# Side-chain replacements in a nanobody against a Gimesia DUF1573 protein

The target was a DUF1573 domain-containing protein from Gimesia, possibly a single domain of it.

Target sequence: MVTSLDDADSETPHGGILTQILVSNHSSSLVRVVGFSARCSCIERLFDLPRVLAPGDEVALEVKIYLPLPEGGAPAIVFVEEGQTVWKRKVYFIQ

Starting nanobody, numbered sequentially rather than by an antibody scheme: QVQLVESGGGLVQAGGSLRLSCAASERTDFIEVMGWFRQAPGKEREFVAAISLEDGSTDYADSVKGRFTISRDNNKNTISLQMNSLKPEDTAVYYCAAGYVDYATRYRSDYVHWGQGTQVTVSS

Co-folded model of the target and the binder:
Amino acid sequence: MVTSLDDADSETPHGGILTQILVSNHSSSLVRVVGFSARCSCIERLFDLPRVLAPGDEVALEVKIYLPLPEGGAPAIVFVEEGQTVWKRKVYFIQ
Amino acid sequence: QVQLVESGGGLVQAGGSLRLSCAASERTDFIEVMGWFRQAPGKEREFVAAISLEDGSTDYADSVKGRFTISRDNNKNTISLQMNSLKPEDTAVYYCAAGYVDYATRYRSDYVHWGQGTQVTVSS
């Protein structure tokens, strides 16, 4: 199982903010982060795919956030494969 | 489970044309990108073309720009590769691929699902 964190806070100093999405594998099987989709240019992927997580592993997926964010925040989707199934996990970045 | 099946390969004379198709099985609503790679004997699999299923944007390897066109059929889970002005150097097994990034990526590691390949042979 994969858990995403909302870690956006009001730090707005400059052009871009380096932050990360923590993905934890709480299941008993191997999972892979296989995709990432952001619907705005305000989120830049800084990590390679795929990322493999053994049971109990945690990985930090680095992204860069360009302010301002859309009102209500900016969503991104992390795609996670477990066995033969791909799951979507939404992450929101808010100011 | 996503399954990709290529078709349309064959033998063609130099200067000729072929159209490859790739049909994706059901459950393609999560796929964000599809593309074509090719592998000639003794060489590594190389990028040919990709299309984003999110916004329709495309990218092409320099060696095929202007000759090949990738497209998506709106009413099917199918992409096509129109290959014109074929050269003997285009001879390869062509593979359809699919992944979960929202742009027309040329990086092989961004693709998760792969077809079995279809042979294209261009004779002089």

All structures and binding effects described here were predicted by computation, and none is an experimental finding.

1. Once D102P was made in the binder's CDR3, the predicted interaction was severely undermined. D102 had rested against the target's S37, hydrogen-bonded to it and to the A38 backbone, and formed a salt bridge with R39. Proline offers neither charge nor a polar side chain, and it constrains the loop. The variant had no reliable pose, so the cause remained uncertain. The starting design stayed as the template, the best design so far.

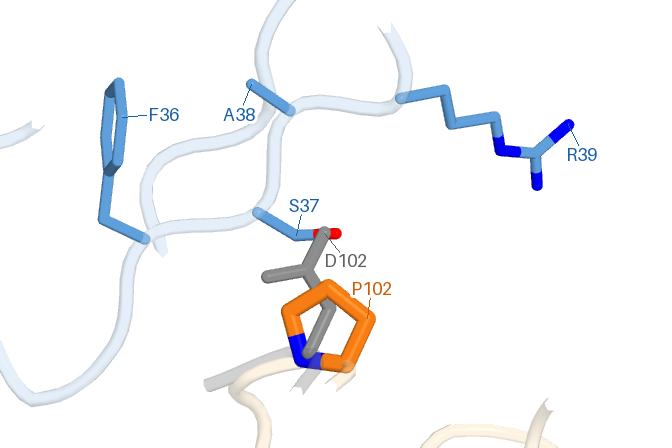
D102P near target F36, S37, A38 and R39, with the old side chain gray, the new one orange and target residues blue. Throughout, dashed lines are the polar contacts of just the one model drawn; only those that persist from model to model count as bonds in the text.

2. The binder was altered by Y100S and D102N, and its predicted grip was greatly loosened. Y100, also in CDR3, had lain against the target's V34, F79 and V86 while making a backbone-to-backbone hydrogen bond with F36. Serine is too small to cover that hydrophobic patch, and asparagine lacks aspartate's charge. No dependable pose emerged, and the two effects could not be separated.

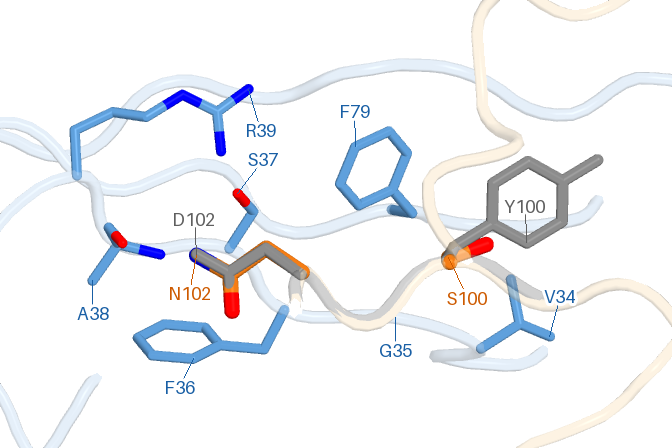
Y100S and D102N laid onto the earlier design's pose, near target V34, F36, S37, R39 and F79.

3. With D102Y, predicted binding weakened sharply. A large aromatic ring replaced the short side chain that had hydrogen-bonded to the target's S37 and A38. The space there may have been too tight for a ring, although the model could not place the variant with enough confidence to show this.

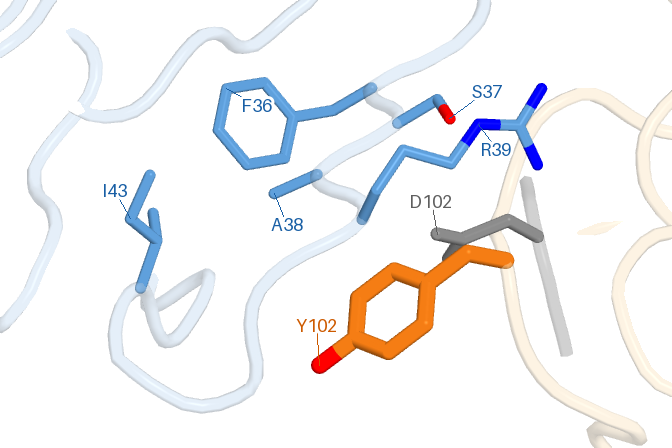
D102Y with target F36, S37, A38, R39 and I43.

4. Benchmarked against the template, the variant carrying E54Y and D102L ranked far lower for predicted binding. E54, in CDR2, had leaned against the target's R39, so both replacements removed an acid near that arginine. Leucine also lacks the side-chain oxygens with which D102 had hydrogen-bonded. The pose was again unreliable, and neither replacement could be singled out.

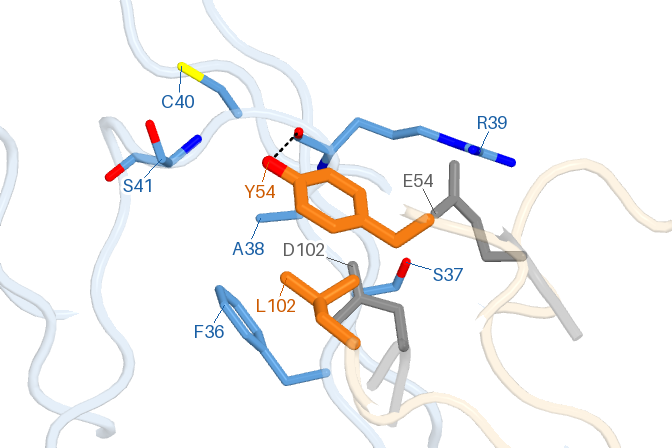
D102L and E54Y with target S37, A38, R39, C40 and S41.

5. Once Y100T and D102S were made, the modelled interaction was badly undermined. Threonine has little of the broad surface that Y100 had presented to the target's V34, F79 and V86. Serine at binder position 102 could still hydrogen-bond in principle, but without a trustworthy pose this pair said little about serine itself. The template was unchanged.

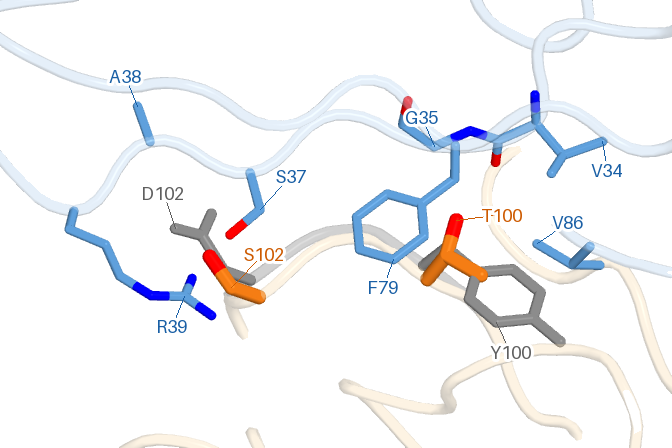
Y100T and D102S laid onto the earlier design's pose, near target V34, S37, A38, F79 and V86.

6. The binder was altered by F30L in CDR1, and its predicted grip was tightened. Leucine lay against the target's K88, as phenylalanine had, since a lysine's long carbon chain can support either. Nearby, the binder's E32 gained a hydrogen bond to target S37. The smaller side chain may have let CDR1 settle more favorably. This variant became the template.

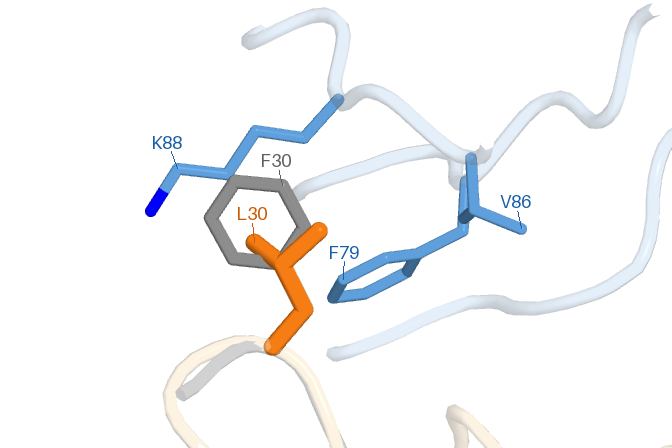
F30L with target F79, V86 and K88.

7. With V112S, predicted binding weakened greatly. The binder's V112, in CDR3, had sat against the target's V34, whereas serine only grazed it. A new contact between binder L30 and target F79 did not compensate. The likely lesson was that even a modest valine-to-valine contact can matter, perhaps because it extends the hydrophobic patch covered by Y100.

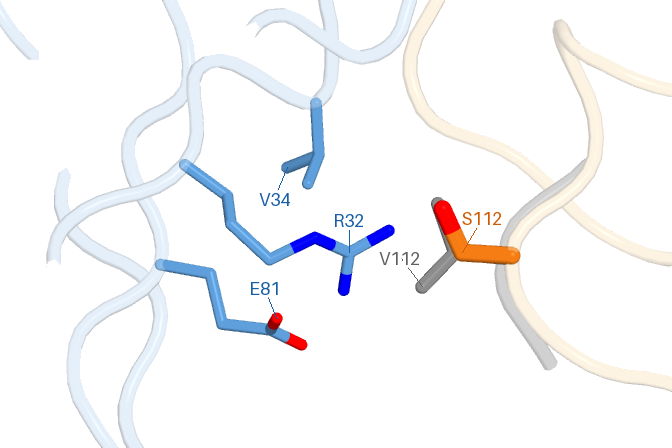
V112S with target R32, V34 and E81.

8. Benchmarked against the template, the variant with D102S and Y107K ranked higher for predicted binding. S102 still rested against the target's S37 and hydrogen-bonded to the A38 backbone, though the hydrogen bond to S37 was lost. In this template, D102 had already lacked its salt bridge to R39. Further along CDR3, Y107 had made no steady contact, while K107 formed a salt bridge with target D48. Neither replacement was tested alone, so credit belonged to the pair, and both entered the template. Serine was evidently acceptable here, which pointed to Y100T as the likelier problem in variant 5.

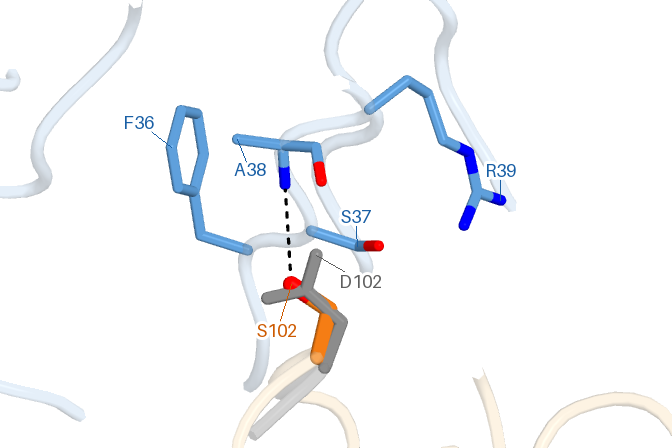
D102S with target F36, S37, A38 and R39.

9. Once S109G was made, the predicted interaction was roughly preserved. The binder's S109, in CDR3, had hydrogen-bonded to the backbone of target L49, while glycine only brushed L49 and P50. That bond apparently contributed little, as can happen when water is an equally good partner. The template kept serine.

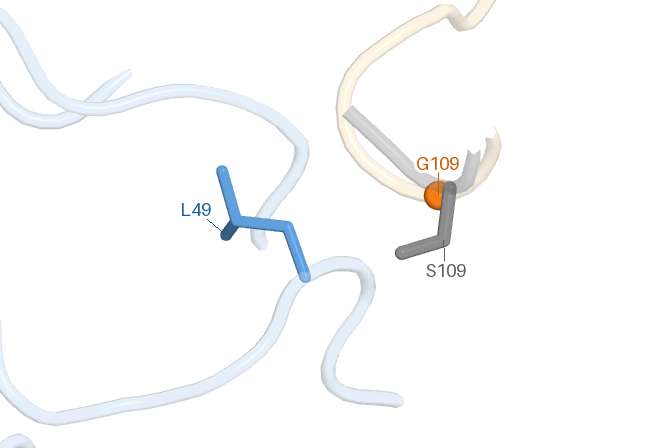
S109G beside target L49.

10. The binder was altered by R27P and E32D, both in CDR1, and its predicted grip was greatly loosened. R27 had only skimmed the target's Q84, T85 and V86, and proline made no lasting contact. E32 had hydrogen-bonded to target S37, formed a salt bridge with R39 and lain against F79. Aspartate has the same charge but is one carbon shorter, and it made only glancing contact with S37 and F79. Lost reach was a plausible cause, though proline might also have reshaped the loop.

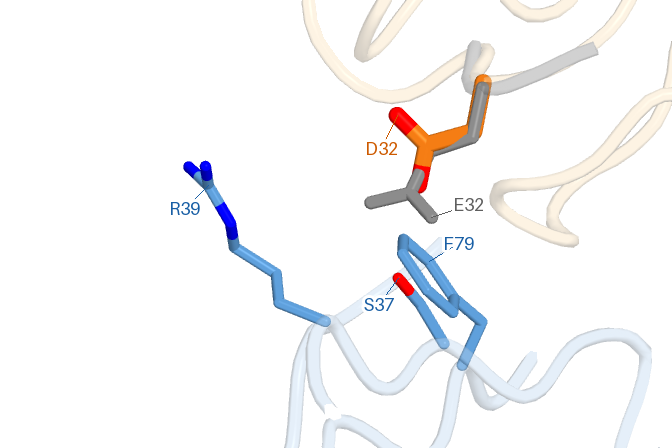
E32D with target S37, R39 and F79.

11. With Y100M, predicted binding weakened markedly. Methionine kept the backbone hydrogen bond with target F36 and the contacts with V34 and F79, but lost V86. The binder's L30 also traded target K88 for F79. A flexible hydrophobic chain thus seemed a poor substitute for tyrosine, even with the backbone pairing intact.

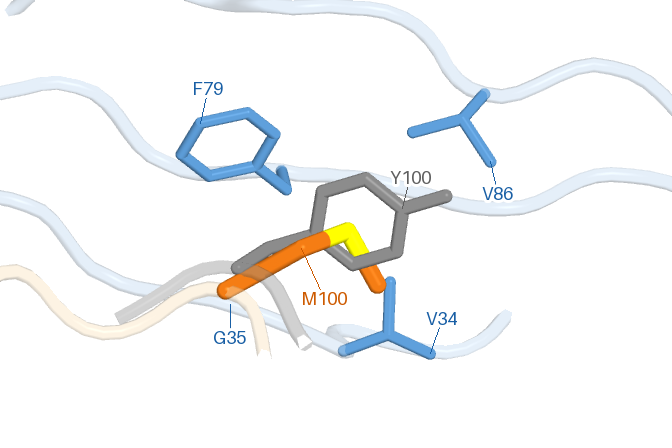
Y100M with target V34, G35, F79 and V86.

12. Benchmarked against the template, the variant with L30T and Y100I ranked far lower for predicted binding. L30 had by now been touching both V86 and K88 of the target, and Y100 had covered V34, F79 and V86. Both new side chains were smaller and branched close to the backbone. No credible pose was found. Variant 11 made position 100 the stronger suspect, but L30T could not be cleared.

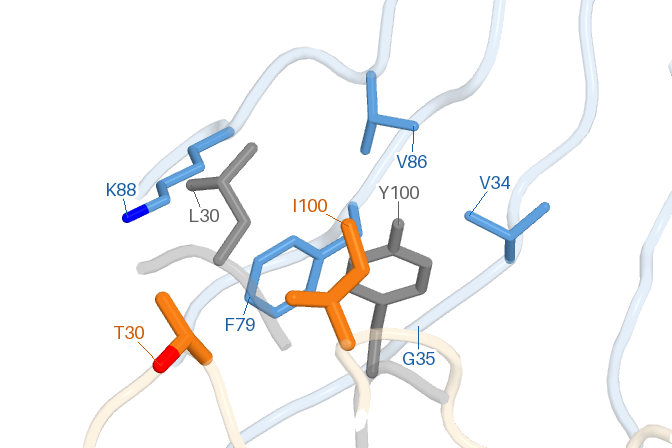
Y100I and L30T with target V34, G35, F79, V86 and K88.

13. Once Y100F was made, the predicted interaction was severely undermined. Phenylalanine retained the contacts with target V34, F79 and V86 and the backbone hydrogen bond with F36, so the contacts did not explain the loss. The only chemical difference was tyrosine's hydroxyl group, which might have supported the loop's shape or suited a partly wet surface. Y100 stayed in the template.

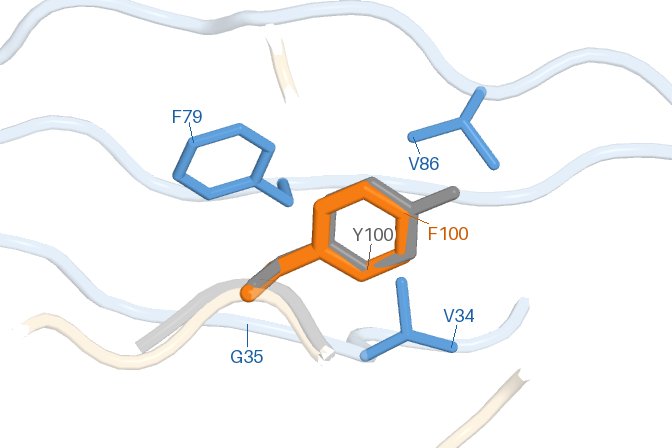
Y100F with target V34, G35, F79 and V86.

14. The binder was altered by L30I, and its predicted grip stayed about as it was. Isoleucine kept leucine's contacts with target V86 and K88 and added one with F79. Moving the side chain's branch point therefore changed what it touched without any clear benefit, and leucine was retained.

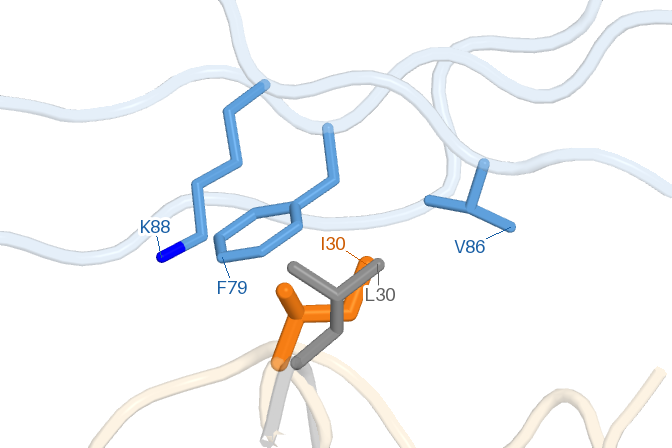
L30I with target F79, V86 and K88.

15. With L30N, predicted binding held roughly steady. Asparagine still lay against the target's K88, but exchanged leucine's nonpolar contact with V86 for a hydrogen bond to that residue's backbone. The new bond may have offset the lost packing, suggesting that this site accepted either chemistry. The template was unchanged.

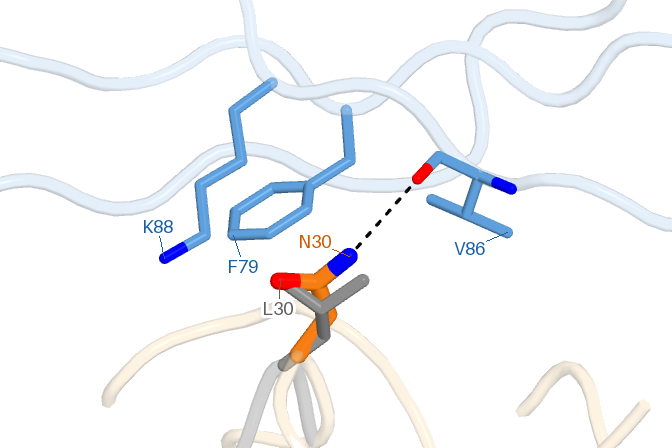
L30N with target F79, V86 and K88.

16. Benchmarked against the template, the E54I variant ranked higher for predicted binding. In this template, E54 had formed a salt bridge with the target's R39, and isoleucine instead nestled against that residue. Arginine offers a carbon chain as well as a charge, and the binder's E32 already supplied an acidic partner. Nonpolar contact may therefore have been worth more than a second salt bridge. E54I was carried into the template.

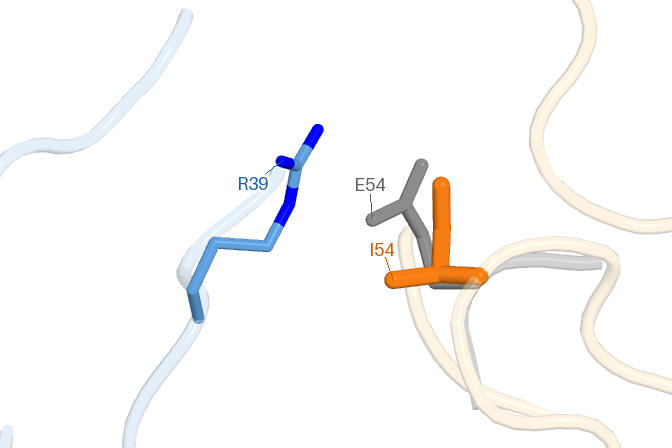
E54I beside target R39.

17. Once D110F was made, the predicted interaction was heavily undermined. The binder's D110, in CDR3, had formed a salt bridge with target R45. Phenylalanine lay against R45, D48 and L49, and binder L30 gained contact with target F79, yet the added contacts did not make up the loss. Unlike E54, this acid had been its arginine's only salt-bridge partner on the binder, which may explain the contrast. D110 was retained.

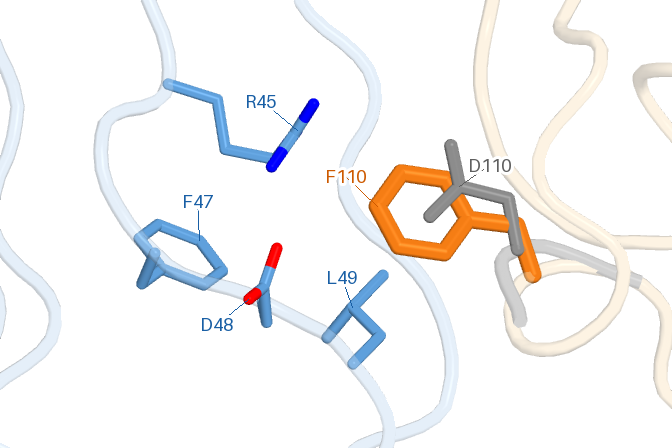
D110F with target R45, F47, D48 and L49.

18. The binder was altered by L30M, and its predicted grip was essentially unchanged. The longer methionine kept the contacts with target V86 and K88 and also reached F79 and W87. As with isoleucine, touching more of the target brought no clear gain, so the template kept leucine.

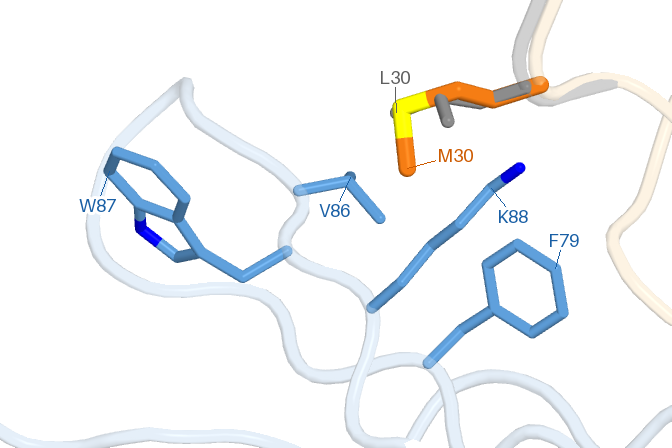
L30M with target F79, V86, W87 and K88.

The best design overall was variant 16, which carried F30L, E54I, D102S and Y107K. It ranked far above the starting nanobody for predicted binding, and its interface was modelled with confidence.

Final sequence: QVQLVESGGGLVQAGGSLRLSCAASERTDLIEVMGWFRQAPGKEREFVAAISLIDGSTDYADSVKGRFTISRDNNKNTISLQMNSLKPEDTAVYYCAAGYVSYATRKRSDYVHWGQGTQVTVSS

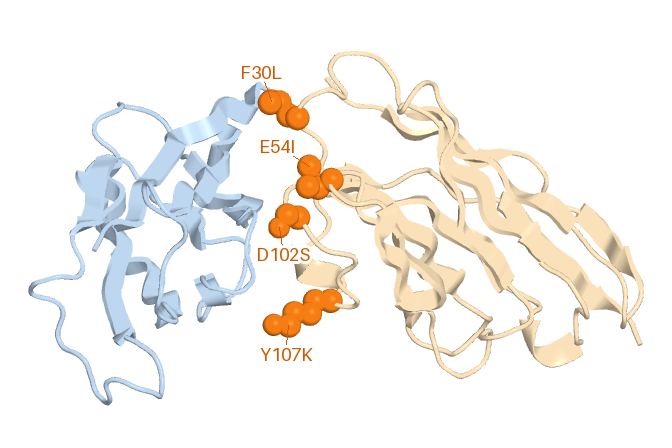
The whole final complex, with the target pale blue, the binder pale orange and the side chains that differ from the start as orange spheres.

The predictions favored a binder that covered the target's hydrophobic strand residues V34, F79 and V86 with tyrosine at position 100, its backbone paired with target F36. Even phenylalanine was a poor substitute. Valine at binder position 112 added contact with target V34 that serine could not supply.

Around this patch, the predictions favored an acid for each of two target arginines: binder D110 for R45, which also hydrogen-bonded to binder Y103, and binder E32 for R39. With the latter in place, nonpolar isoleucine was preferred to a second acid at binder position 54. Position 102 suited a small polar residue able to hydrogen-bond to the target's A38 backbone, either aspartate or the serine introduced with K107. That lysine deserved caution, because in the final model it sat near the like-charged target R45 and no longer showed its salt bridge to D48.

Binder position 30 was more forgiving: leucine improved on phenylalanine, and isoleucine, asparagine and methionine did about as well as leucine. Position 109 tolerated glycine. The predictions argued against replacing the binder's Y100, putting proline or a bulky residue at 102, making 112 small and polar, trading the charge at 110 for a ring, and shortening E32 together with a proline at 27.